Shaping a minibinder for a bacterial nucleoside 2-deoxyribosyltransferase

How do you grip a hydrophobic side chain that is surrounded by charge? That is the problem at this site on a bacterial nucleoside 2-deoxyribosyltransferase, where a helix bearing lysines and glutamate runs into a loop that sets a leucine beside an aspartate. Every structure and outcome we discuss is computed, and none is measured.

Here is the target: MKKRIFIAGIIQGSKVGKSIHSQDYRERLKKTLAEYFLDWEIYCPVTNHPNSVEYTDEEATKTFLYHVDLVKHSGLVVAYLPEASMGTAIEMWEAYKSGVPVWTITPMKENWVVRITSQRIFGSIEELEDYLAAGGRING

And here is our starting minibinder, 65 residues long: QPYDRRRFRRFLALARNYFRNGYDTALLKERLEIVFSDNPAVQAYLDEIDGDLTEDDFDILAEKI

The predicted pose of the binder on its target:
Amino acid sequence: MKKRIFIAGIIQGSKVGKSIHSQDYRERLKKTLAEYFLDWEIYCPVTNHPNSVEYTDEEATKTFLYHVDLVKHSGLVVAYLPEASMGTAIEMWEAYKSGVPVWTITPMKENWVVRITSQRIFGSIEELEDYLAAGGRING
Amino acid sequence: QPYDRRRFRRFLALARNYFRNGYDTALLKERLEIVFSDNPAVQAYLDEIDGDLTEDDFDILAEKI
């Protein structure tokens, strides 16, 4: 197992054009995960590809496939899914197929993709934080 | 989430243990910067460190959290 946490999360989601969701959740997740997984690599697609919404189709394809490969060789995927996101769902599925645990932060606890792929489902980042503070860990 | 000094003291103790066990000090400093990103006194101190972390740095960090 590679000691990597892959942060999968909505960039565009249901927004149209080149609009994106707020990315401040990524900073909060990185701080929390760094605290409880001190010696793990924390990979965030936005940090590594800050201008990805402006990528050409070729650039986007290479980046997407690269991220799928990272997910498949990670130790944990943390998915931030406040609403449906096709890119995040694919990353969650690829993690699931590869035996990589997925922790999902979402209000959509009834969604089949979420229920099938997620080892743990949290209603908010605060719930994840509380779980970790209480001694929560991967595979429990 | 409200500032919790006990939580951050726990993390600092964990980080000191990694330091004592020979964990890469540059990576450890980066981790401290991330975890304490909302603490200006800690950030200012980390920015002033010239070179590698030392054991004394952990004592000083403990006073700033």
């Amino acid at each position: 197992m590679k000691k990597r946490i892959f942060i999968a999360g909505i960039i565009q989601g249901s927004k149209v054009g080149k609009s994106i969701h707020s990315q401040d959740y990524r900073e909060r997740l990185k701080k929390t995960l760094a605290e409880y997984f001190l010696d793990w690599e924390i990979y965030c697609p936005v940090t590594n590809h800050p201008n990805s919404v402006e990528y050409t189709d070729e650039e986007a394809t290479k980046t997407f496939l690269y991220h799928v490969d990272l997910v498949k060789h990670s130790g944990l995927v943390v998915a931030y899914l406040p609403e449906a996101s096709m890119g995040t769902a694919i990353e969650m599925w690829e993690a699931y197929k590869s035996g990589v645990p997925v922790w999902t932060i979402t209000p959509m606890k009834e969604n089949w993709v979420v229920r099938i792929t997620s080892q743990r489902i949290f209603g908010s980042i605060e719930e994840l934080e509380d779980y970790l503070a209480a001694g929560g860990r991967i595979n429990g | 989430q409200p500032y919790d000094r006990r939580r951050f003291r726990r993390f600092l103790a964990l980080a000191r243990n990694y330091f004592r066990n020979g964990y890469d000090t540059a990576l450890l400093k980066e981790r401290l910067e991330i975890v304490f990103s909302d603490n200006p006194a800690v950030q200012a101190y980390l920015d002033e460190i010239d070179g590698d972390l030392t054991e004394d740095d952990f004592d000083i960090l403990a006073e700033k959290i």

The binder faces the site with its first two helices and the loop between them. We compare each mutant with the best design so far, which I call the parent.

We begin with R10K and Y18G, in the first helix. Arg10 has no lasting contact, while Tyr18 lies against target Leu38 and Asp39. Predicted binding strength for this mutant seems far lower than for the parent, and no reliable bound arrangement emerges. Losing the aromatic ring is a plausible cause, though we cannot separate the swaps.

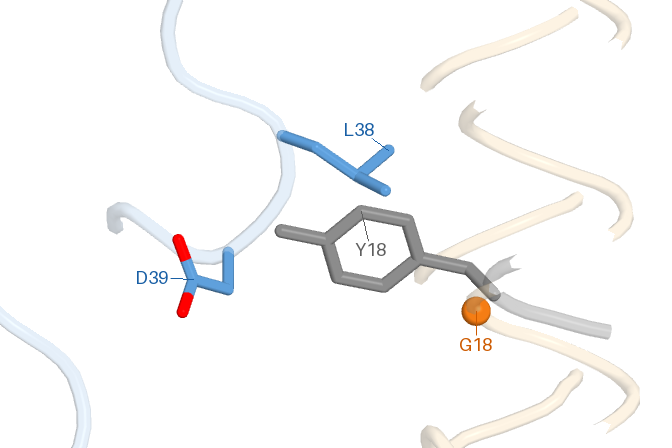
Y18G beside target Leu38 and Asp39, with the old side chain in gray, the new residue in orange and the target in blue. In every panel, a dashed line is a polar contact in that particular model; a bond that most other predictions lack is treated as absent in the text.

Next come R7Y, A15V and Y23N. In the first helix, Arg7 forms a salt bridge with target Glu35 and Ala15 grazes target Leu38. In the loop, Tyr23 rests on target Leu38 and Asp39. Relative to the parent, these swaps greatly weaken the modelled association. The binder's placement becomes uncertain, perhaps partly because tyrosine cannot replace the charge pair.

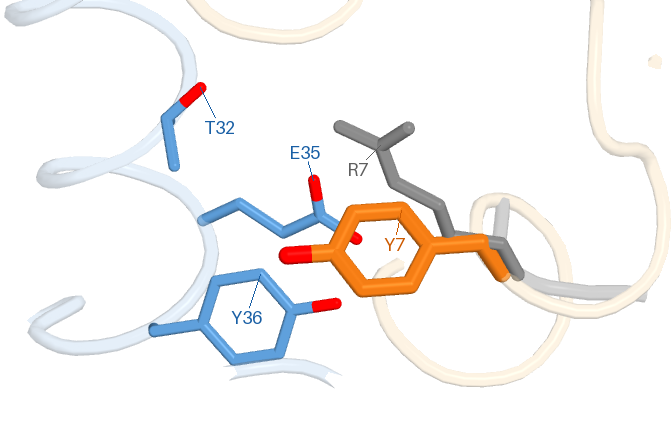
R7Y, overlaid on the parent's pose, near target Thr32, Glu35 and Tyr36.

We try R31L, in the second helix, where the arginine touches target Ala34 and Leu38 and hydrogen-bonds to the backbone of target Leu38 and Trp40. Binding drops sharply, per the model, with no dependable complex. A leucine side chain donates no hydrogen bonds, so the binder probably loses its hold on that backbone.

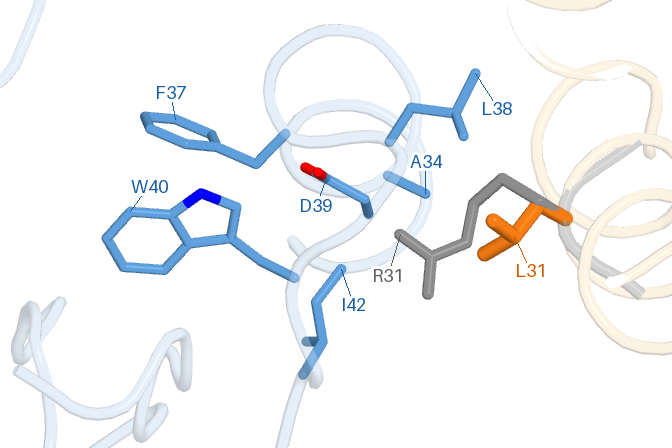
R31L, overlaid on the parent's pose, near target Ala34, Leu38 and Trp40.

Now take R10Y, replacing an arginine that has no regular partner on the target. Computed binding strength seems much lower than for the parent. The mutant cannot be placed reliably, and the contacts do not explain why.

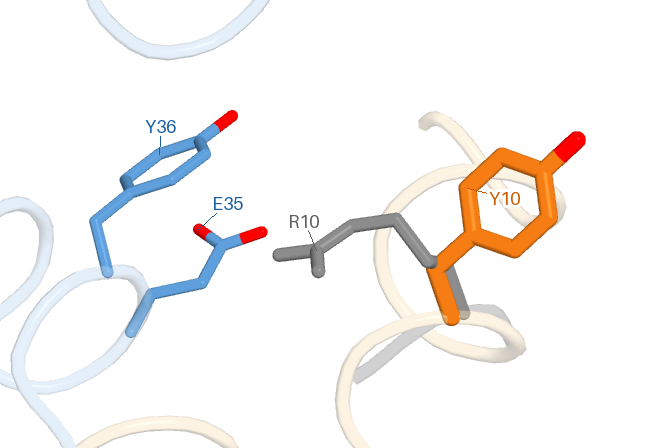
R10Y near target Glu35 and Tyr36.

Then we pair A15V with Y23R. Ala15 just reaches target Leu38, and Tyr23 covers that leucine and target Asp39. Relative to the parent, the predicted association weakens greatly, leaving no clear binding geometry. A positive charge near the aspartate is apparently not enough here, although either swap could be responsible.

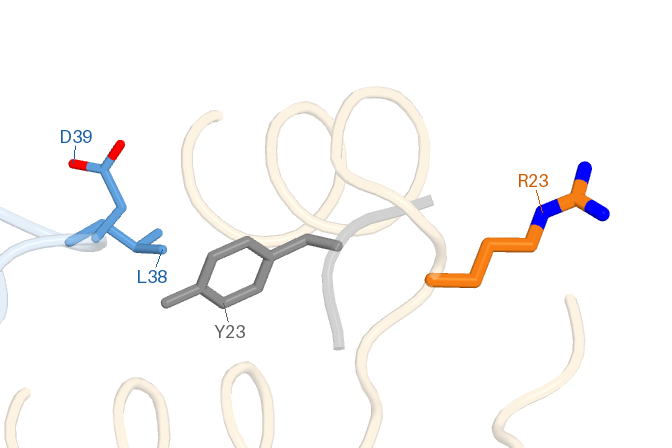
Y23R, overlaid on the parent's pose, beside target Leu38 and Asp39.

Still on the starting design, we try Y23I and R31K, replacing the tyrosine over target Leu38 and Asp39 and the arginine that bonds to the target's loop backbone. Binding rises, per the model, and this becomes the parent. Ile23 keeps the contact with target Asp39, which binder Leu27 now also touches. The new lysine retains the arginine's contacts, reaches target Ile42 and adds a hydrogen bond to the backbone of target Phe37. Its compact ammonium group may fit better among the loop's carbonyl oxygens.

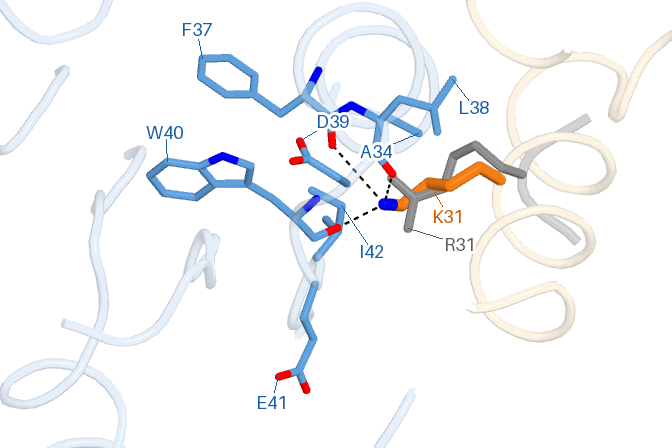
R31K among target Ala34, Phe37, Leu38, Trp40 and Ile42.

Consider R7K, L14M and K31I. Arg7 pairs with target Glu35, Leu14 leans on target Leu38, and binder Lys31 bonds to the loop backbone. Predicted binding strength seems far lower than for the parent, with no trustworthy placement. Isoleucine, like leucine before it, has no side-chain donor, which may explain much of the loss.

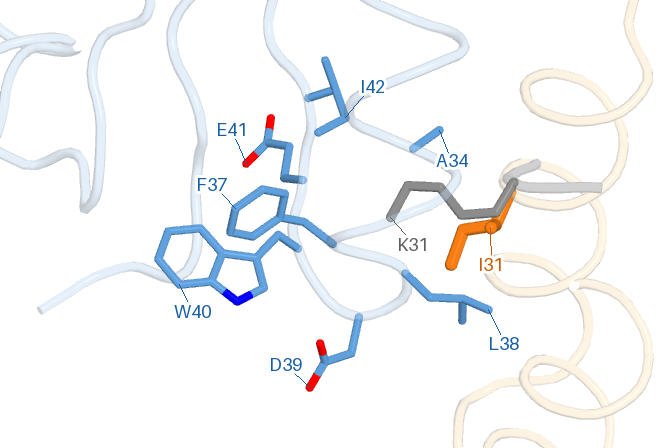
K31I, overlaid on the parent's pose, near target Phe37, Leu38 and Trp40.

What about L14N, changing only the first-helix leucine that leans on target Leu38? Relative to the parent, it strengthens the computed association, so we carry it forward. Asn14 only brushes that target leucine, so the contacts do not account for the gain. Possibly a small polar residue suits the edge of this patch.

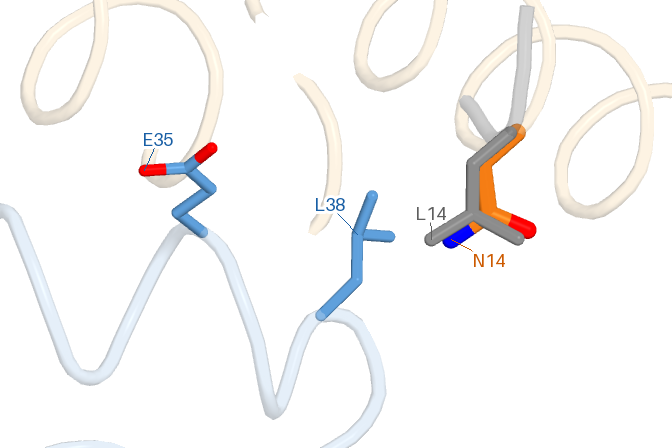
L14N beside target Glu35 and Leu38.

We try K31R with D47A and D50K. Binder Lys31 bonds to the backbone of target Phe37, Leu38 and Trp40, while Asp47 in the third helix and Asp50 in a loop make no persistent contact. Binding drops, per the model. The arginine misses target Phe37, and binder Ile34 loses a contact with target Lys30, although Tyr18 gains a hydrogen bond to target Asp39. Ala47 and Lys50 stay unengaged, so I suspect the arginine.

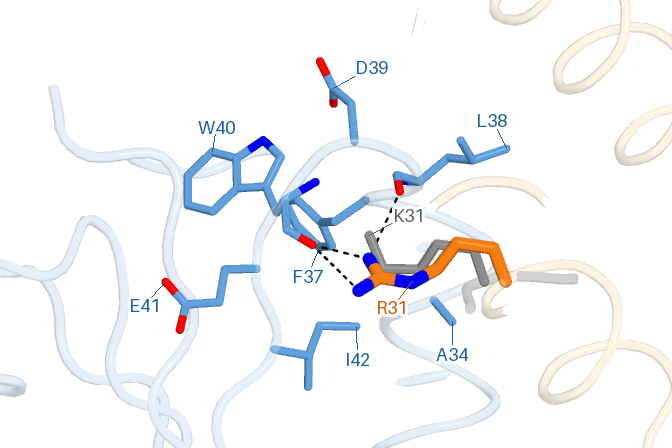
K31R near target Phe37, Leu38, Trp40 and Ile42.

Now we combine F11V, A15V and K31R. Phe11, in the first helix, sits against target Glu35 and Leu38, Ala15 skims that leucine, and binder Lys31 holds the loop backbone. Expected binding strength seems much lower than for the parent, and no convincing complex forms. Valine may be too short to replace the phenyl ring, though the other swaps cloud that reading.

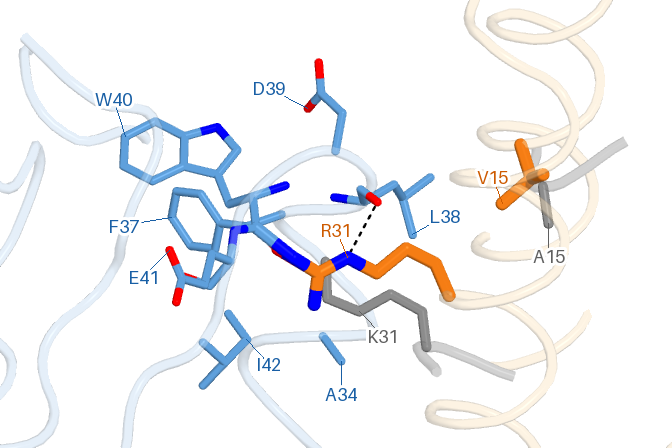
K31R and A15V with target Ala34, Phe37, Leu38 and Trp40.

Next are I23L and K31R, changing the isoleucine on target Asp39 and the same backbone-binding lysine. Relative to the parent, they weaken the predicted association. Leu23 still touches the aspartate, but again the bond to target Phe37 goes, as does binder Ile34's contact with target Lys30. That repetition suggests lysine fits this loop better than arginine.

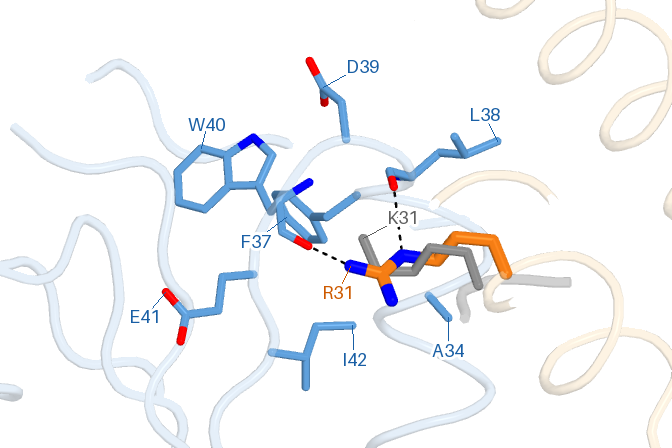
K31R beside target Ala34, Phe37, Leu38 and Trp40.

We try N14K, V35I and D38Y. Asn14 grazes target Leu38, Val35 in the second helix meets target Ala34 and Glu35, and Asp38 in the following loop forms a salt bridge with target Lys31. Binding falls, per the model. Lys14 touches target Leu38 and bonds to the backbone of target Glu35, and Ile35 additionally reaches target Lys31. But Tyr38 finds no stable partner, and binder Arg7 stops lying against target Glu35. The lost salt bridge may outweigh the new contacts.

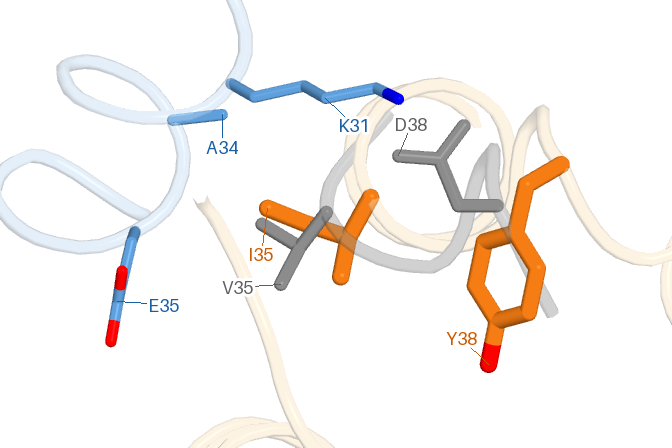
V35I and D38Y near target Lys31, Ala34 and Glu35.

Take F11Q, K31M and V35T. Phe11 covers target Glu35 and Leu38, binder Lys31 bonds to the loop backbone, and Val35 rests on target Ala34 and Glu35. Modelled binding strength seems far lower than for the parent, with no well-defined arrangement. Methionine lacks the lysine's donor group and the other swaps make nonpolar surfaces polar, so any of them could hurt.

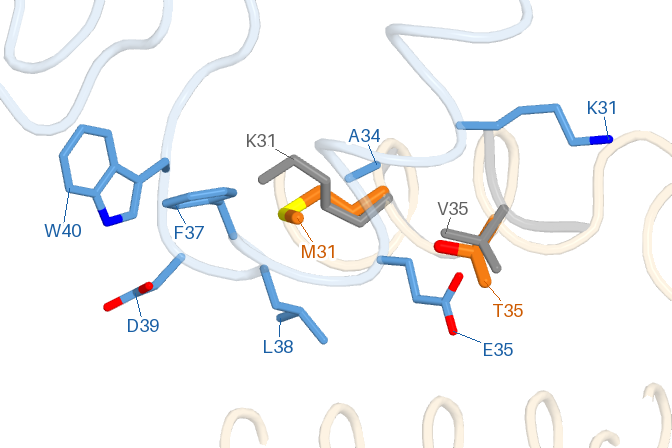
K31M and V35T, overlaid on the parent's pose, near target Ala34, Glu35, Leu38 and Trp40.

Now we have Q1N and Y18V. The terminal Gln1 has no consistent contact, and Tyr18 spans target Leu38 and Asp39. Relative to the parent, the pair greatly weakens the computed association. Asn1 remains unengaged, Val18 reaches only the target leucine, and binder Leu28 loses touch with that leucine. As with glycine earlier, the missing ring is the likelier cause.

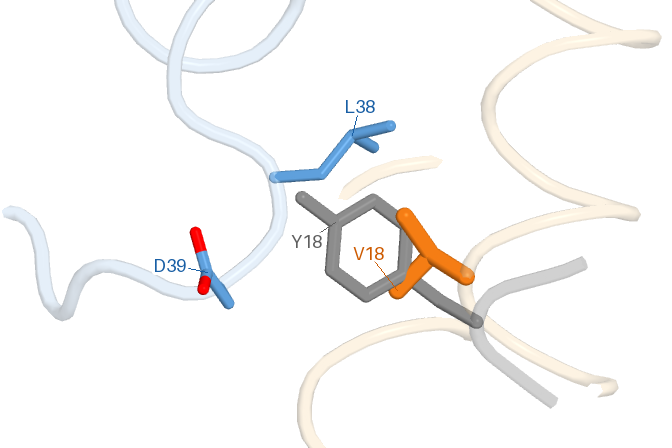
Y18V beside target Leu38 and Asp39.

We try F8M, R9Q and A15V, all in the first helix. Phe8 and Arg9 have no lasting contacts, and Ala15 scarcely reaches target Leu38. Binding rises, per the model, giving us a new parent. Val15 now sits against that leucine, Met8 brushes target Glu35, and Gln9 stays unengaged. Elsewhere, binder Gln1 meets target Glu129, Leu27 meets target Trp40, and Ser37 hydrogen-bonds to target Lys31. Valine plausibly fills a gap, but it also appears in earlier mutants that fare badly, so its companions seem to matter.

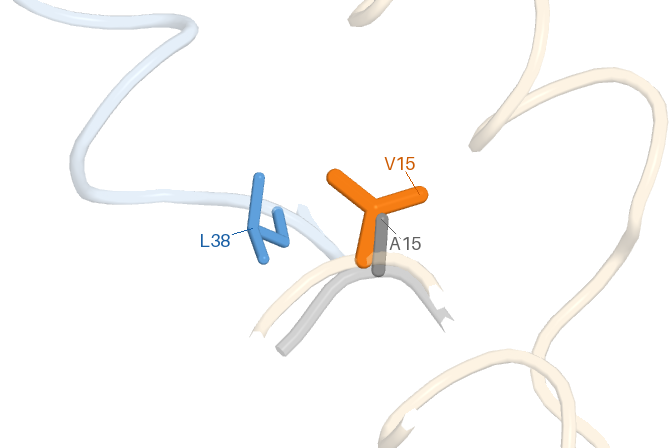
A15V beside target Leu38.

Next come I34F and D38T. Ile34, in the second helix, lies across target Lys30, Lys31 and Ala34, and Asp38 pairs with target Lys31. Predicted binding strength seems much lower than for the parent, and the binder finds no reliable position. The ring may crowd the target helix, while threonine gives up the charge pair.

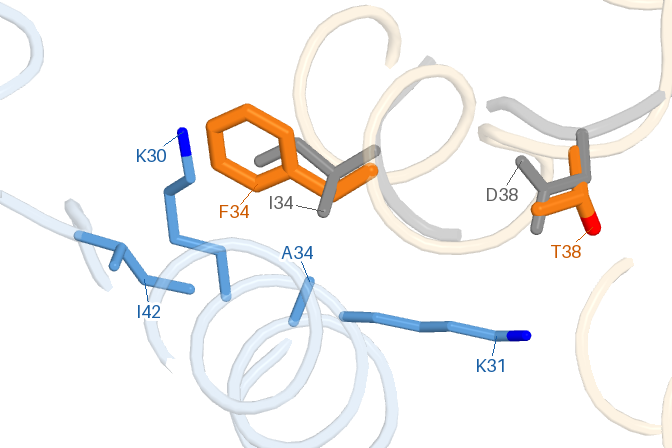
I34F and D38T near target Lys30, Lys31, Ala34 and Ile42.

Consider V15A with L27Y. Val15 touches target Leu38, and Leu27, in the second helix, touches target Asp39 and Trp40. Relative to the parent, these swaps greatly weaken the modelled association. Tyr27 keeps the aspartate contact and bonds to the backbone of target Trp40, but Ala15 only grazes the target leucine. Binder Lys31 no longer lies against target Leu38 and Ile42, and Ser37 loses its hydrogen bond. Perhaps tyrosine disturbs the binder's lysine while alanine reopens a gap.

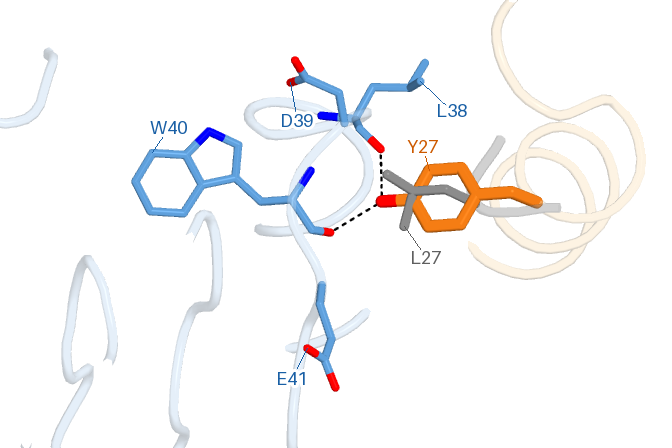
L27Y near target Leu38, Asp39, Trp40 and Glu41.

We try M8H and L27R, where Met8 skims target Glu35 and Leu27 rests on target Asp39 and Trp40. Binding drops steeply, per the model. Arg27 keeps those contacts and adds a bond to the aspartate's backbone, but His8 has no steady partner and Gln1 loses target Glu129. These modest changes do not readily explain so large a loss.

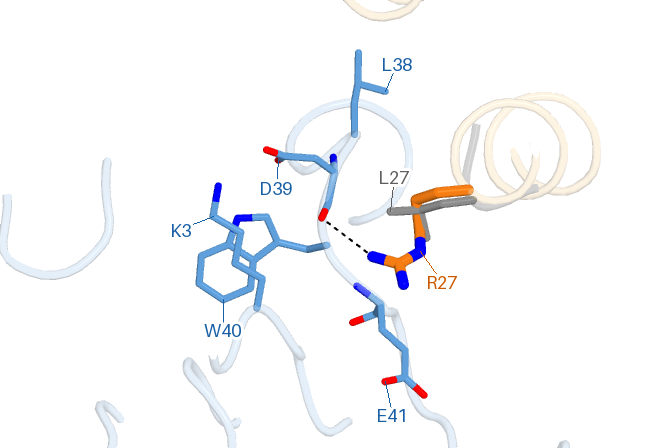
L27R near target Lys3, Asp39, Trp40 and Glu41.

The best design therefore carries F8M, R9Q, L14N, A15V, Y23I and R31K. It is predicted to bind far better than the start, through a confidently modelled interface.

Here is its sequence: QPYDRRRMQRFLANVRNYFRNGIDTALLKEKLEIVFSDNPAVQAYLDEIDGDLTEDDFDILAEKI

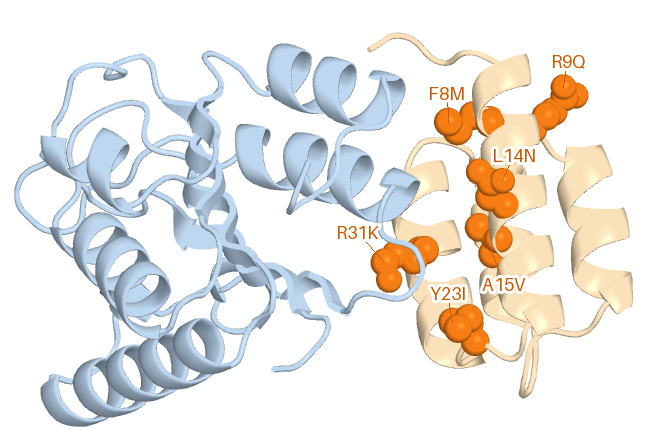
The whole final complex, with the target pale blue, the binder pale orange and side chains that differ from the start as orange spheres.

So what does this target want? The predictions favor a positively charged hydrogen-bond donor at binder position 31, facing the backbone of target Leu38 and Trp40, with lysine apparently preferred to arginine. They favor nonpolar cover for target Leu38 from binder Phe11, Val15, Tyr18 and Leu28, with a small polar asparagine at position 14. In the best design, aliphatic Ile23 and Leu27 line the target loop, and Ile34 and Val35 meet the target helix. Around them, binder Arg7 pairs with target Glu35 and Glu129, while binder Ser37 and Asp38 engage target Lys31.

The predictions argue most directly against a hydrophobic residue at binder position 31 and tyrosine at 10. More tentatively, since those swaps come in groups, they disfavor removing the rings at 11 and 18, enlarging 27 or 34, and losing the charges at 7 and 38. An extra hydrogen bond seems of little use when it comes at the expense of existing packing and charge pairs.